User: The target is the bacterial MSMEG_0570 family nitrogen starvation response protein.

Target sequence: MPEVRFELEWPDGQSSTLYSPSTVILQYLKAGDSFRVSEFESLGVKALRAASERVRARYGFACTRTDEEESQLLQWVARYSPDASVRVISQLP

Starting nanobody, numbered sequentially along the chain: QLQLVESGGGLVQAGGSMRLSCAASRNVDFYSEGWHRQAPGKQRELVAKIHREHTVYADSVKGRFTISRDNTKNTVYLQMNSLKVEDTAVYYCAAWLTSVHRWYWGQGTQVTVSS

Predicted structure:
């Protein structure tokens, strides 16, 4: 499956990478998007769970990498005010 | 109408303990809940917050304060131990509700720590 990686910029200027094992995440996020942190959490969790379902449907087993990515996403969002902005800077190669 | 009601504030000697409570008037799935404080002449600051299973604390209160939630009572608590005079402030309960993009704030409760 083609994988997708995005570079994110958090409200304090720090960066992180969001990984998806499926291109289904492109239905939720694109480079240049900006969200409130709370909105981004909702979209990011939905996207990762959709990617996890794509892996399960294709291969017949649960995707542990999307569970790890969801955990990391939630650790990041917890650091910031829910009404602050997070940006999708770029899609990484 | 959704309201947050604080209780538990008051006067306490330095080194003492106090627990603040914040009860929501309805069972609502807040994105995050927390405590802020404002001392005289200072800006309001985050003290502690809880979001899902994650907690965040201001550096000045780490190891002394604990935030917790009782979902059966729609109540968030702030346990404050080893209180210092500089903890004296008005403490506000605050919660974010994503569905309406709105902060809800309590009225504030005074905490005074005497030496």
């Amino acid at each position: 499956m083609p994988e997708v990686r995005f570079e994110l910029e958090w409200p304090d200027g720090q960066s992180s990478t969001l990984y998806s094992p499926s291109t289904v995440i492109l239905q939720y996020l694109k480079a240049g998007d900006s969200f409130r942190v709370s909105e981004f959490e909702s979209l990011g969790v939905k996207a990762l769970r959709a990617a996890s379902e794509r892996v399960r449907a294709r291969y017949g087993f649960a995707c542990t990498r999307t569970d790890e990515e969801e955990s990391q996403l939630l650790q990041w969002v917890a650091r910031y005010s829910p009404d602050a902005s997070v940006r999708v800077i770029s899609q990484l190669p | 109408q959704l309201q947050l009601v604080e209780s538990g504030g008051g006067l306490v000697q330095a080194g003492g303990s106090m627990r603040l409570s914040c009860a929501a008037s309805r069972n609502v799935d807040f994105y995050s809940e927390g405590w802020h404080r404002q001392a005289p002449g200072k800006q309001r600051e985050l003290v502690a917050k809880i979001h899902r299973e994650h907690t965040v604390y201001a550096d000045s209160v780490k190891g002394r304060f604990t935030i917790s939630r009782d979902n059966t009572k729609n109540t968030v608590y702030l346990q404050m131990n080893s209180l210092k005079v500089e903890d004296t402030a008005v403490y506000y309960c605050a919660a974010w509700l994503t569905s309406v993009h709105r902060w809800y704030w309590g009225q504030g409760t005074q905490v005074t720590v005497s030496s």

Expert: All structures and binding effects here are computed estimates that experiments would have to confirm.

User: Categorise the binder mutations W96→D + H101→Y: affinity-enhancing, affinity-reducing or affinity-neutral.

Expert: Predicted to be strongly affinity-reducing. In the starting CDR3 loop, W96 hydrogen-bonds to target S38 and rests against P82 and D83, while binder H101 meets target R36. The variant has no reliable pose. Replacing a large ring with a negative charge near D83 may be responsible, though the two mutations cannot be separated. The start remains the running best.

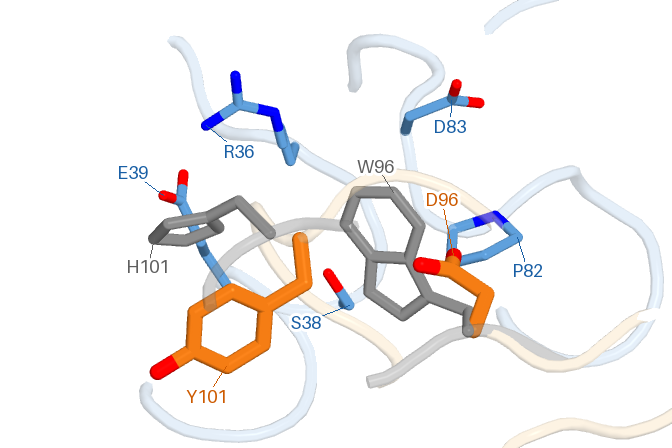
W96→D + H101→Y on the earlier pose, with old side chains gray, new ones orange, and target R36, S38, E39, P82 and D83 blue. Dashes in these pictures mark polar contacts in a single prediction; some don't hold up in repeat predictions, and the text doesn't count them.

User: Is it true that H54→F would leave binding unaffected?

Expert: No, predicted binding rises. Both rings at this CDR2 position lie against L74, Q75 and A78 on a target helix. Phenylalanine is less polar, which probably suits the leucine and alanine better. F54 joins the running best.

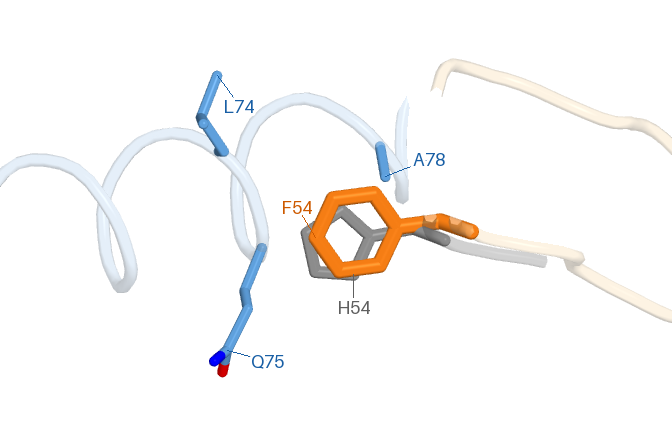
H54→F beside target L74, Q75 and A78.

User: Does W96→Q cost us anything in binding?

Expert: Yes, a great deal of predicted binding is lost. In the running best, W96 touches target R36, P82 and D83 and hydrogen-bonds to S38. Glutamine can form hydrogen bonds too, yet no dependable pose emerges, suggesting that the broad ring matters. W96 stays.

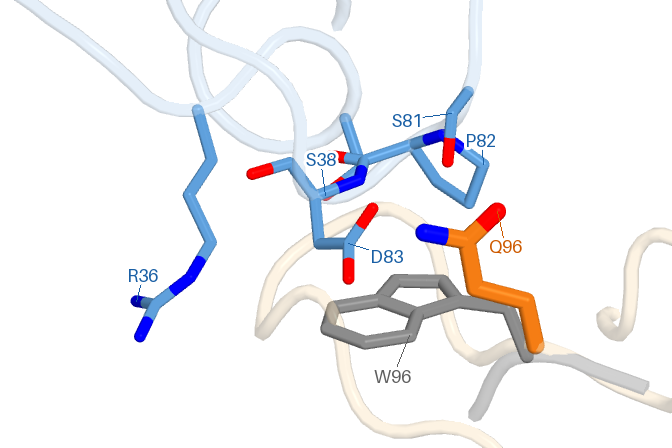
W96→Q on the earlier pose, near target R36, S38, P82 and D83.

User: What would you expect S32→I + H101→R to do to binding, if anything?

Expert: I would expect them to weaken it, so neither is kept. In CDR1, I32 presses on target P82, which serine only grazes. Binder R101 makes a salt bridge with target E39 but brings positive charge close to R36. Binder H51 also shifts its packing from target A78 to E41. Repulsion or that shift may outweigh the gains.

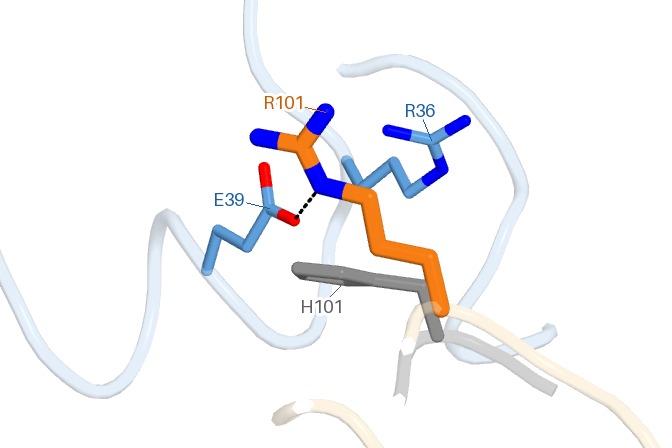
H101→R beside target R36 and E39.

User: How would you categorise the effect of S32→V + R52→Y on affinity?

Expert: Strongly affinity-reducing, as modelled. Binder R52, in CDR2, forms a salt bridge with target E41 and leans on L74, whereas tyrosine offers only a hydrogen bond to E41. Binder V32 gains contact with target P82, but binder H51 and F54 lose target A78, and binder W103 stops packing against target D83. The missing charge pair is a plausible cause, though valine may contribute. Both are dropped.

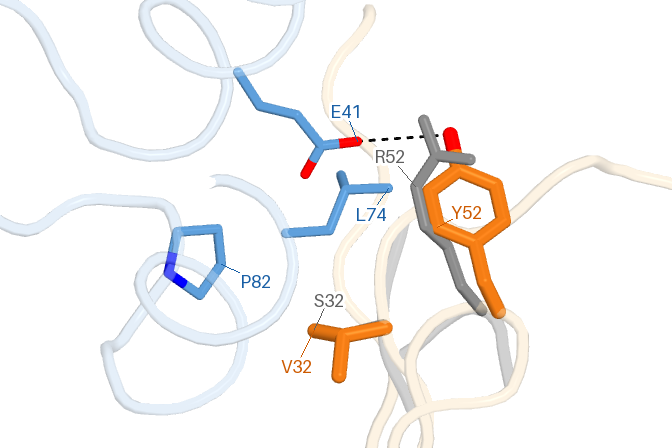
S32→V + R52→Y with target E41, L74 and P82.

User: Would K49→F + F54→H leave binding unchanged?

Expert: No, predicted binding drops sharply, and neither carries forward. Binder K49, in CDR2, hydrogen-bonds to the target backbone at A78 and Y80, which a phenylalanine side chain cannot do. Position 54 meanwhile returns to the less favored histidine. With no trustworthy pose, the share due to lysine is uncertain.

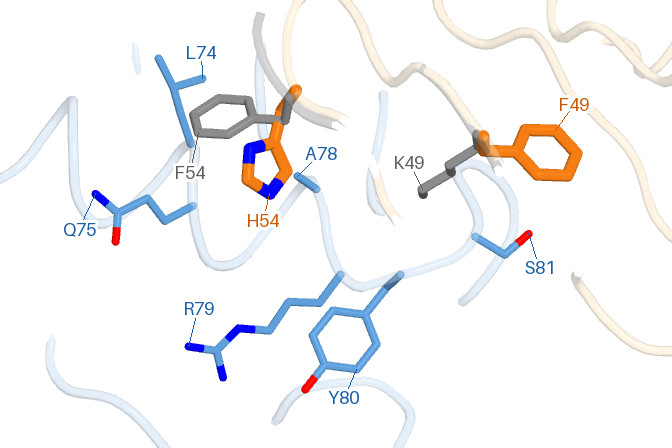
K49→F + F54→H on the earlier pose, near target L74, Q75, A78 and Y80.

User: Is there a binding cost to H51→N?

Expert: Yes, computed binding falls. Binder H51, in CDR2, hydrogen-bonds to target E41 and sits against A78. Asparagine only brushes E41, and the binder adopts a different pose. The smaller amide seems unable to do both jobs, so H51 stays.

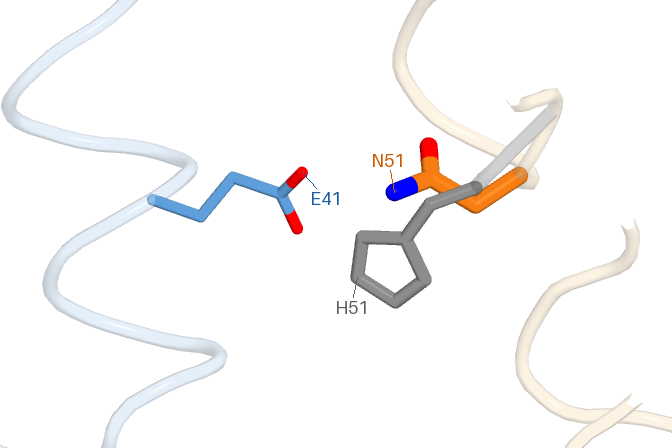
H51→N near target E41, with the old binder laid onto the new pose.

User: What do you expect from S32→F?

Expert: Weaker predicted binding. Phenylalanine makes fuller contact with target P82 than serine does, but binder H51 loses target A78. That loss also appears in the variants carrying isoleucine or valine here, so added bulk may disturb the neighbouring fit. S32 stays.

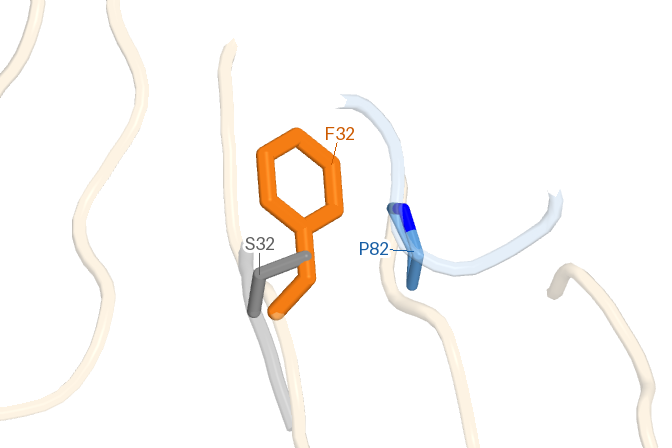
S32→F beside target P82.

User: Categorise W96→M: enhancing, reducing or neutral.

Expert: Strongly reducing for predicted affinity, with no convincing pose. Methionine is hydrophobic, but its flexible chain probably cannot replace the flat surface that tryptophan presents to target R36, P82 and D83, or its hydrogen bond to S38. The running best is unchanged.

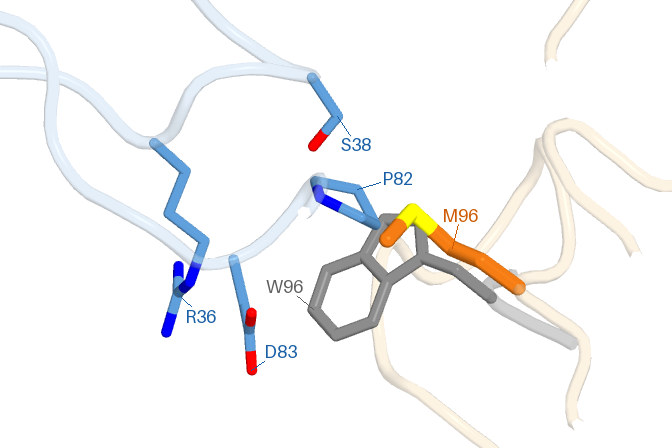
W96→M on the earlier pose, near target R36, S38, P82 and D83.

User: Is it true that T98→A makes no difference to binding?

Expert: No, modelled binding rises, and A98 joins F54 in the running best. This CDR3 threonine only skims target S38, and alanine makes no consistent target contact, so the contacts do not explain the gain.

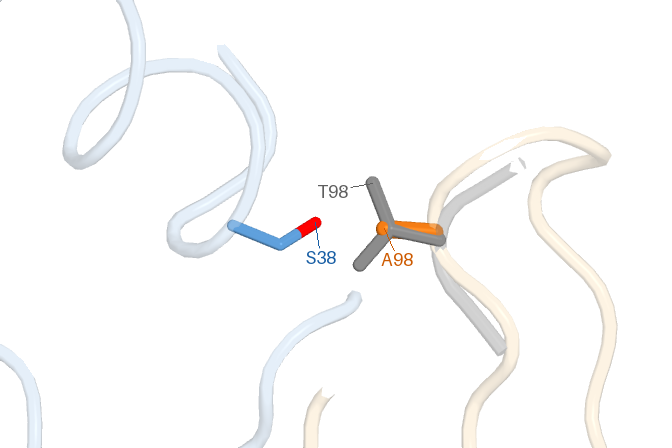
T98→A near target S38.

User: Does R52→N + V56→I cost any binding?

Expert: Yes, the predicted loss is large, and no reliable pose remains. Asparagine is short and neutral, so it cannot reproduce arginine's salt bridge to target E41 and may not reach L74. Binder V56, also in CDR2, has only marginal contact with target A78. That makes position 52 the likelier cause, though this step does not isolate it. Neither mutation is kept.

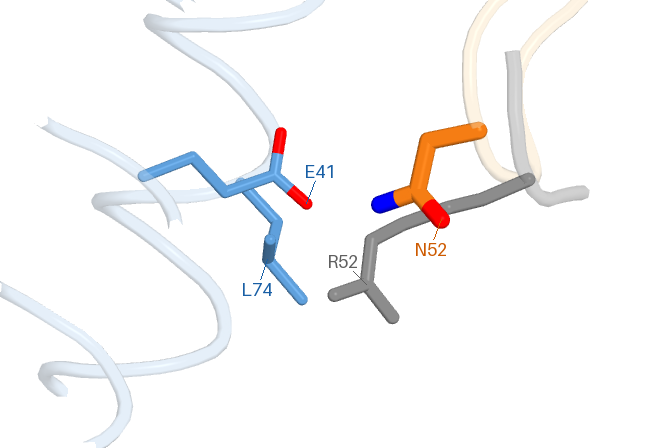
R52→N on the earlier pose, near target E41 and L74.

User: What would Y31→V do to the strength of binding, if anything?

Expert: It is expected to weaken it greatly. Binder Y31, in CDR1, spans target S38, E41 and P82 and hydrogen-bonds to E41, which valine hardly reaches. Binder W96 also loses target R36 and its bond to S38, and binder H101 loses R36 too. The tyrosine appears to help seat CDR3, and it stays.

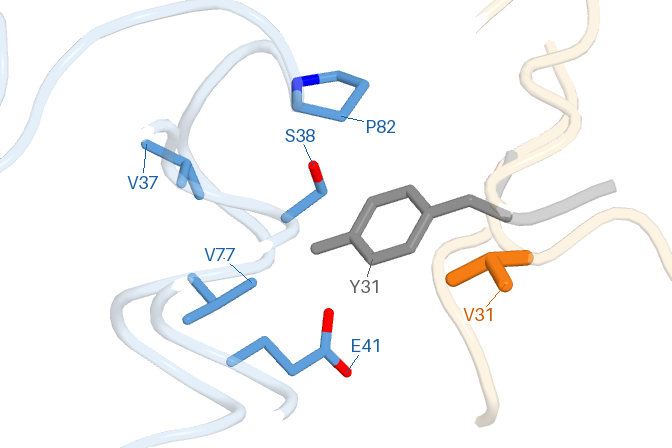
Y31→V among target V37, S38, E41, V77 and P82.

User: Which category fits W96→Y + H101→P: enhancing, reducing or neutral?

Expert: Affinity-enhancing in the prediction, so both enter the running best. Binder Y96 keeps a ring against target P82 and D83 but gives up R36 and the S38 hydrogen bond. Binder P101 still meets target R36 but loses histidine's packing and hydrogen bond with E39. These losses do not explain the improvement. Proline may stiffen CDR3 usefully, but neither mutation can be credited alone.

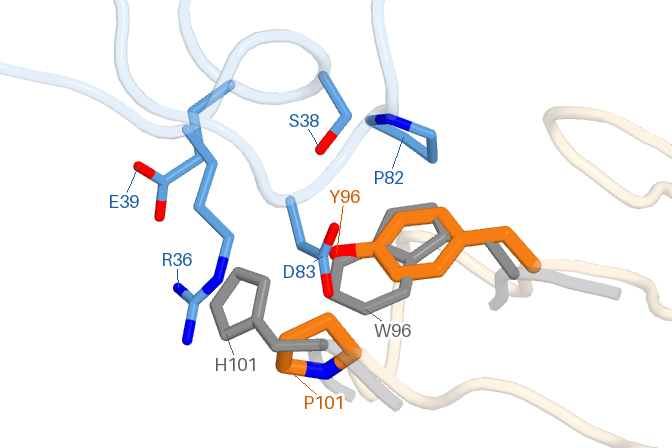
W96→Y + H101→P with target R36, S38, E39, P82 and D83.

User: Would binding be unaffected by P101→W?

Expert: No, it is predicted to drop, even though tryptophan keeps contact with target R36 and adds packing and a hydrogen bond with E39. Proline's restraint on the loop may be worth more than reaching E39. P101 stays.

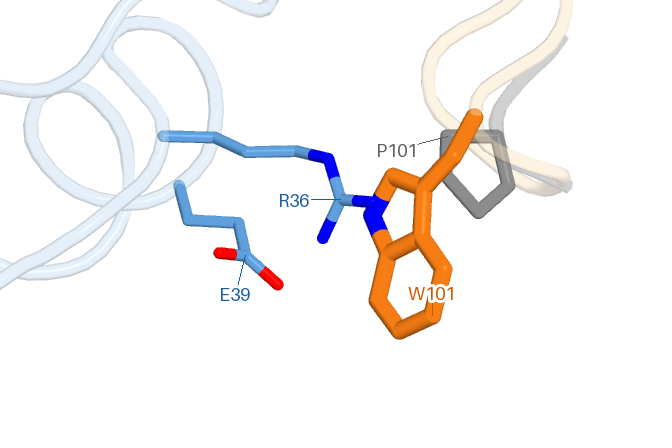
P101→W beside target R36 and E39.

User: Do we give up any binding with R52→Q + Y96→F?

Expert: Yes, computed binding falls steeply, with no credible pose. Glutamine removes the charge that pairs with target E41, and phenylalanine removes the hydroxyl from the ring beside target P82 and D83. Every variant replacing binder R52 fares badly, which points toward the salt bridge, but a role for the hydroxyl cannot be excluded. Both are dropped.

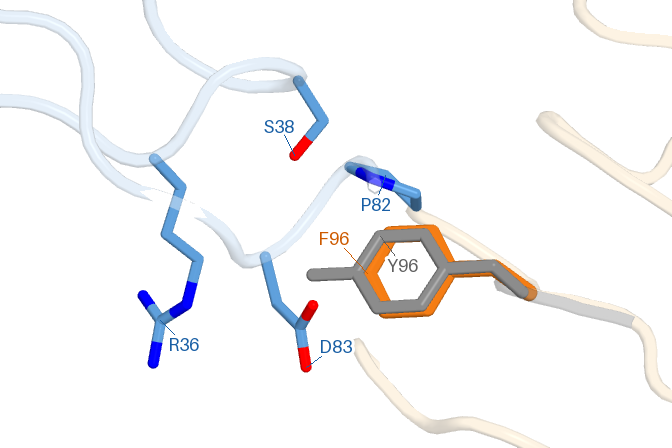
Y96→F on the earlier pose, near target R36, S38, P82 and D83.

User: What effect would you expect S32→E to have?

Expert: Much weaker predicted binding. The variant cannot be placed reliably, so the reason is an inference: the space near target P82 that accommodates a small, neutral serine may not accept a longer, charged side chain. S32 stays.

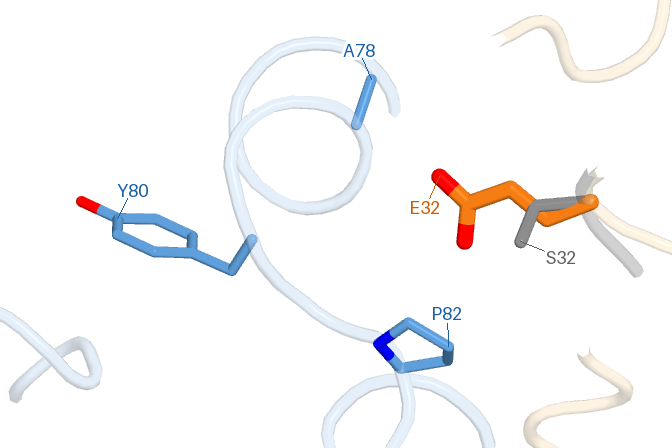
S32→E on the earlier pose, near target A78, Y80 and P82.

User: Categorise Y96→R by its effect on affinity.

Expert: Predicted to be strongly affinity-reducing. Tyrosine lies against target P82 and D83. Arginine could in principle pair with D83, but no dependable pose results, perhaps because the aromatic ring is gone and positive target R36 is nearby. Y96 stays.

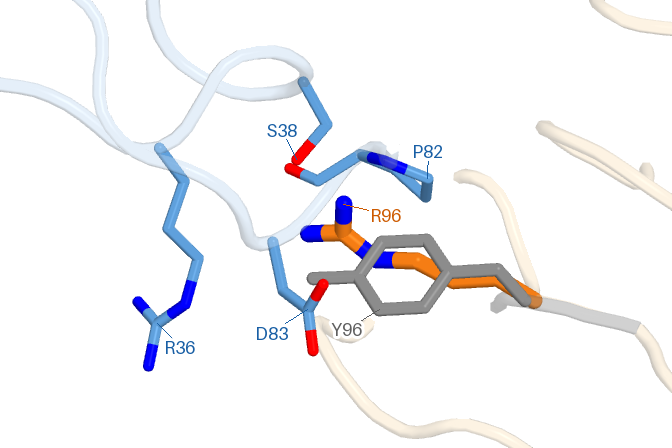
Y96→R on the earlier pose, near target R36, S38, P82 and D83.

User: Which design is best overall?

Expert: The one carrying H54→F + W96→Y + T98→A + H101→P. Its predicted binding is far better than the start's, with moderate confidence in the modelled interface.

Final sequence: QLQLVESGGGLVQAGGSMRLSCAASRNVDFYSEGWHRQAPGKQRELVAKIHREFTVYADSVKGRFTISRDNTKNTVYLQMNSLKVEDTAVYYCAAYLASVPRWYWGQGTQVTVSS

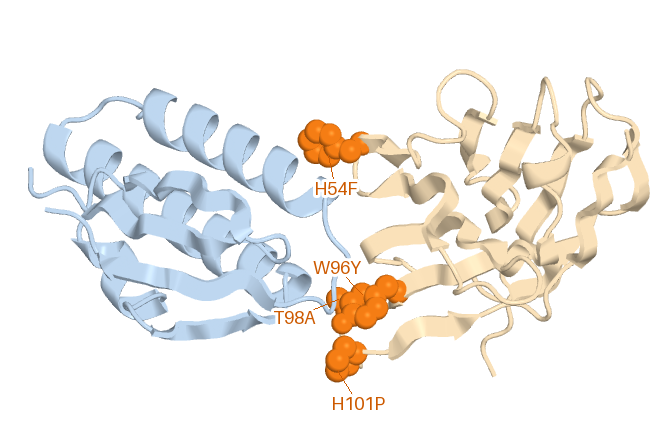
The whole final complex, with the target pale blue, the binder pale orange and side chains that differ from the start as orange spheres.

User: What does this target want from a binder?

Expert: The predictions favor surrounding target E41 with hydrogen bonds from binder Y31 and H51 and a positive charge from R52. They favor a nonpolar ring at binder position 54 against target L74, Q75 and A78, with binder K49 bonding to the backbone nearby. The case for K49 and R52 rests on contacts and paired mutations only.

At target P82 and D83, they favor an aromatic side chain at binder position 96, either tryptophan or, better, tyrosine together with P101 beside target R36. Binder W103 shares the P82 and D83 patch and hydrogen-bonds to D83, though it is never varied. Alanine is preferred to threonine at binder position 98.

In the binder, the predictions argue against bulk or negative charge at 32, non-aromatic residues at 96, shrinking 31 or 51, and removing the charges at 49 or 52. Extra contacts alone are a poor guide, since several variants gain them and still lose predicted binding.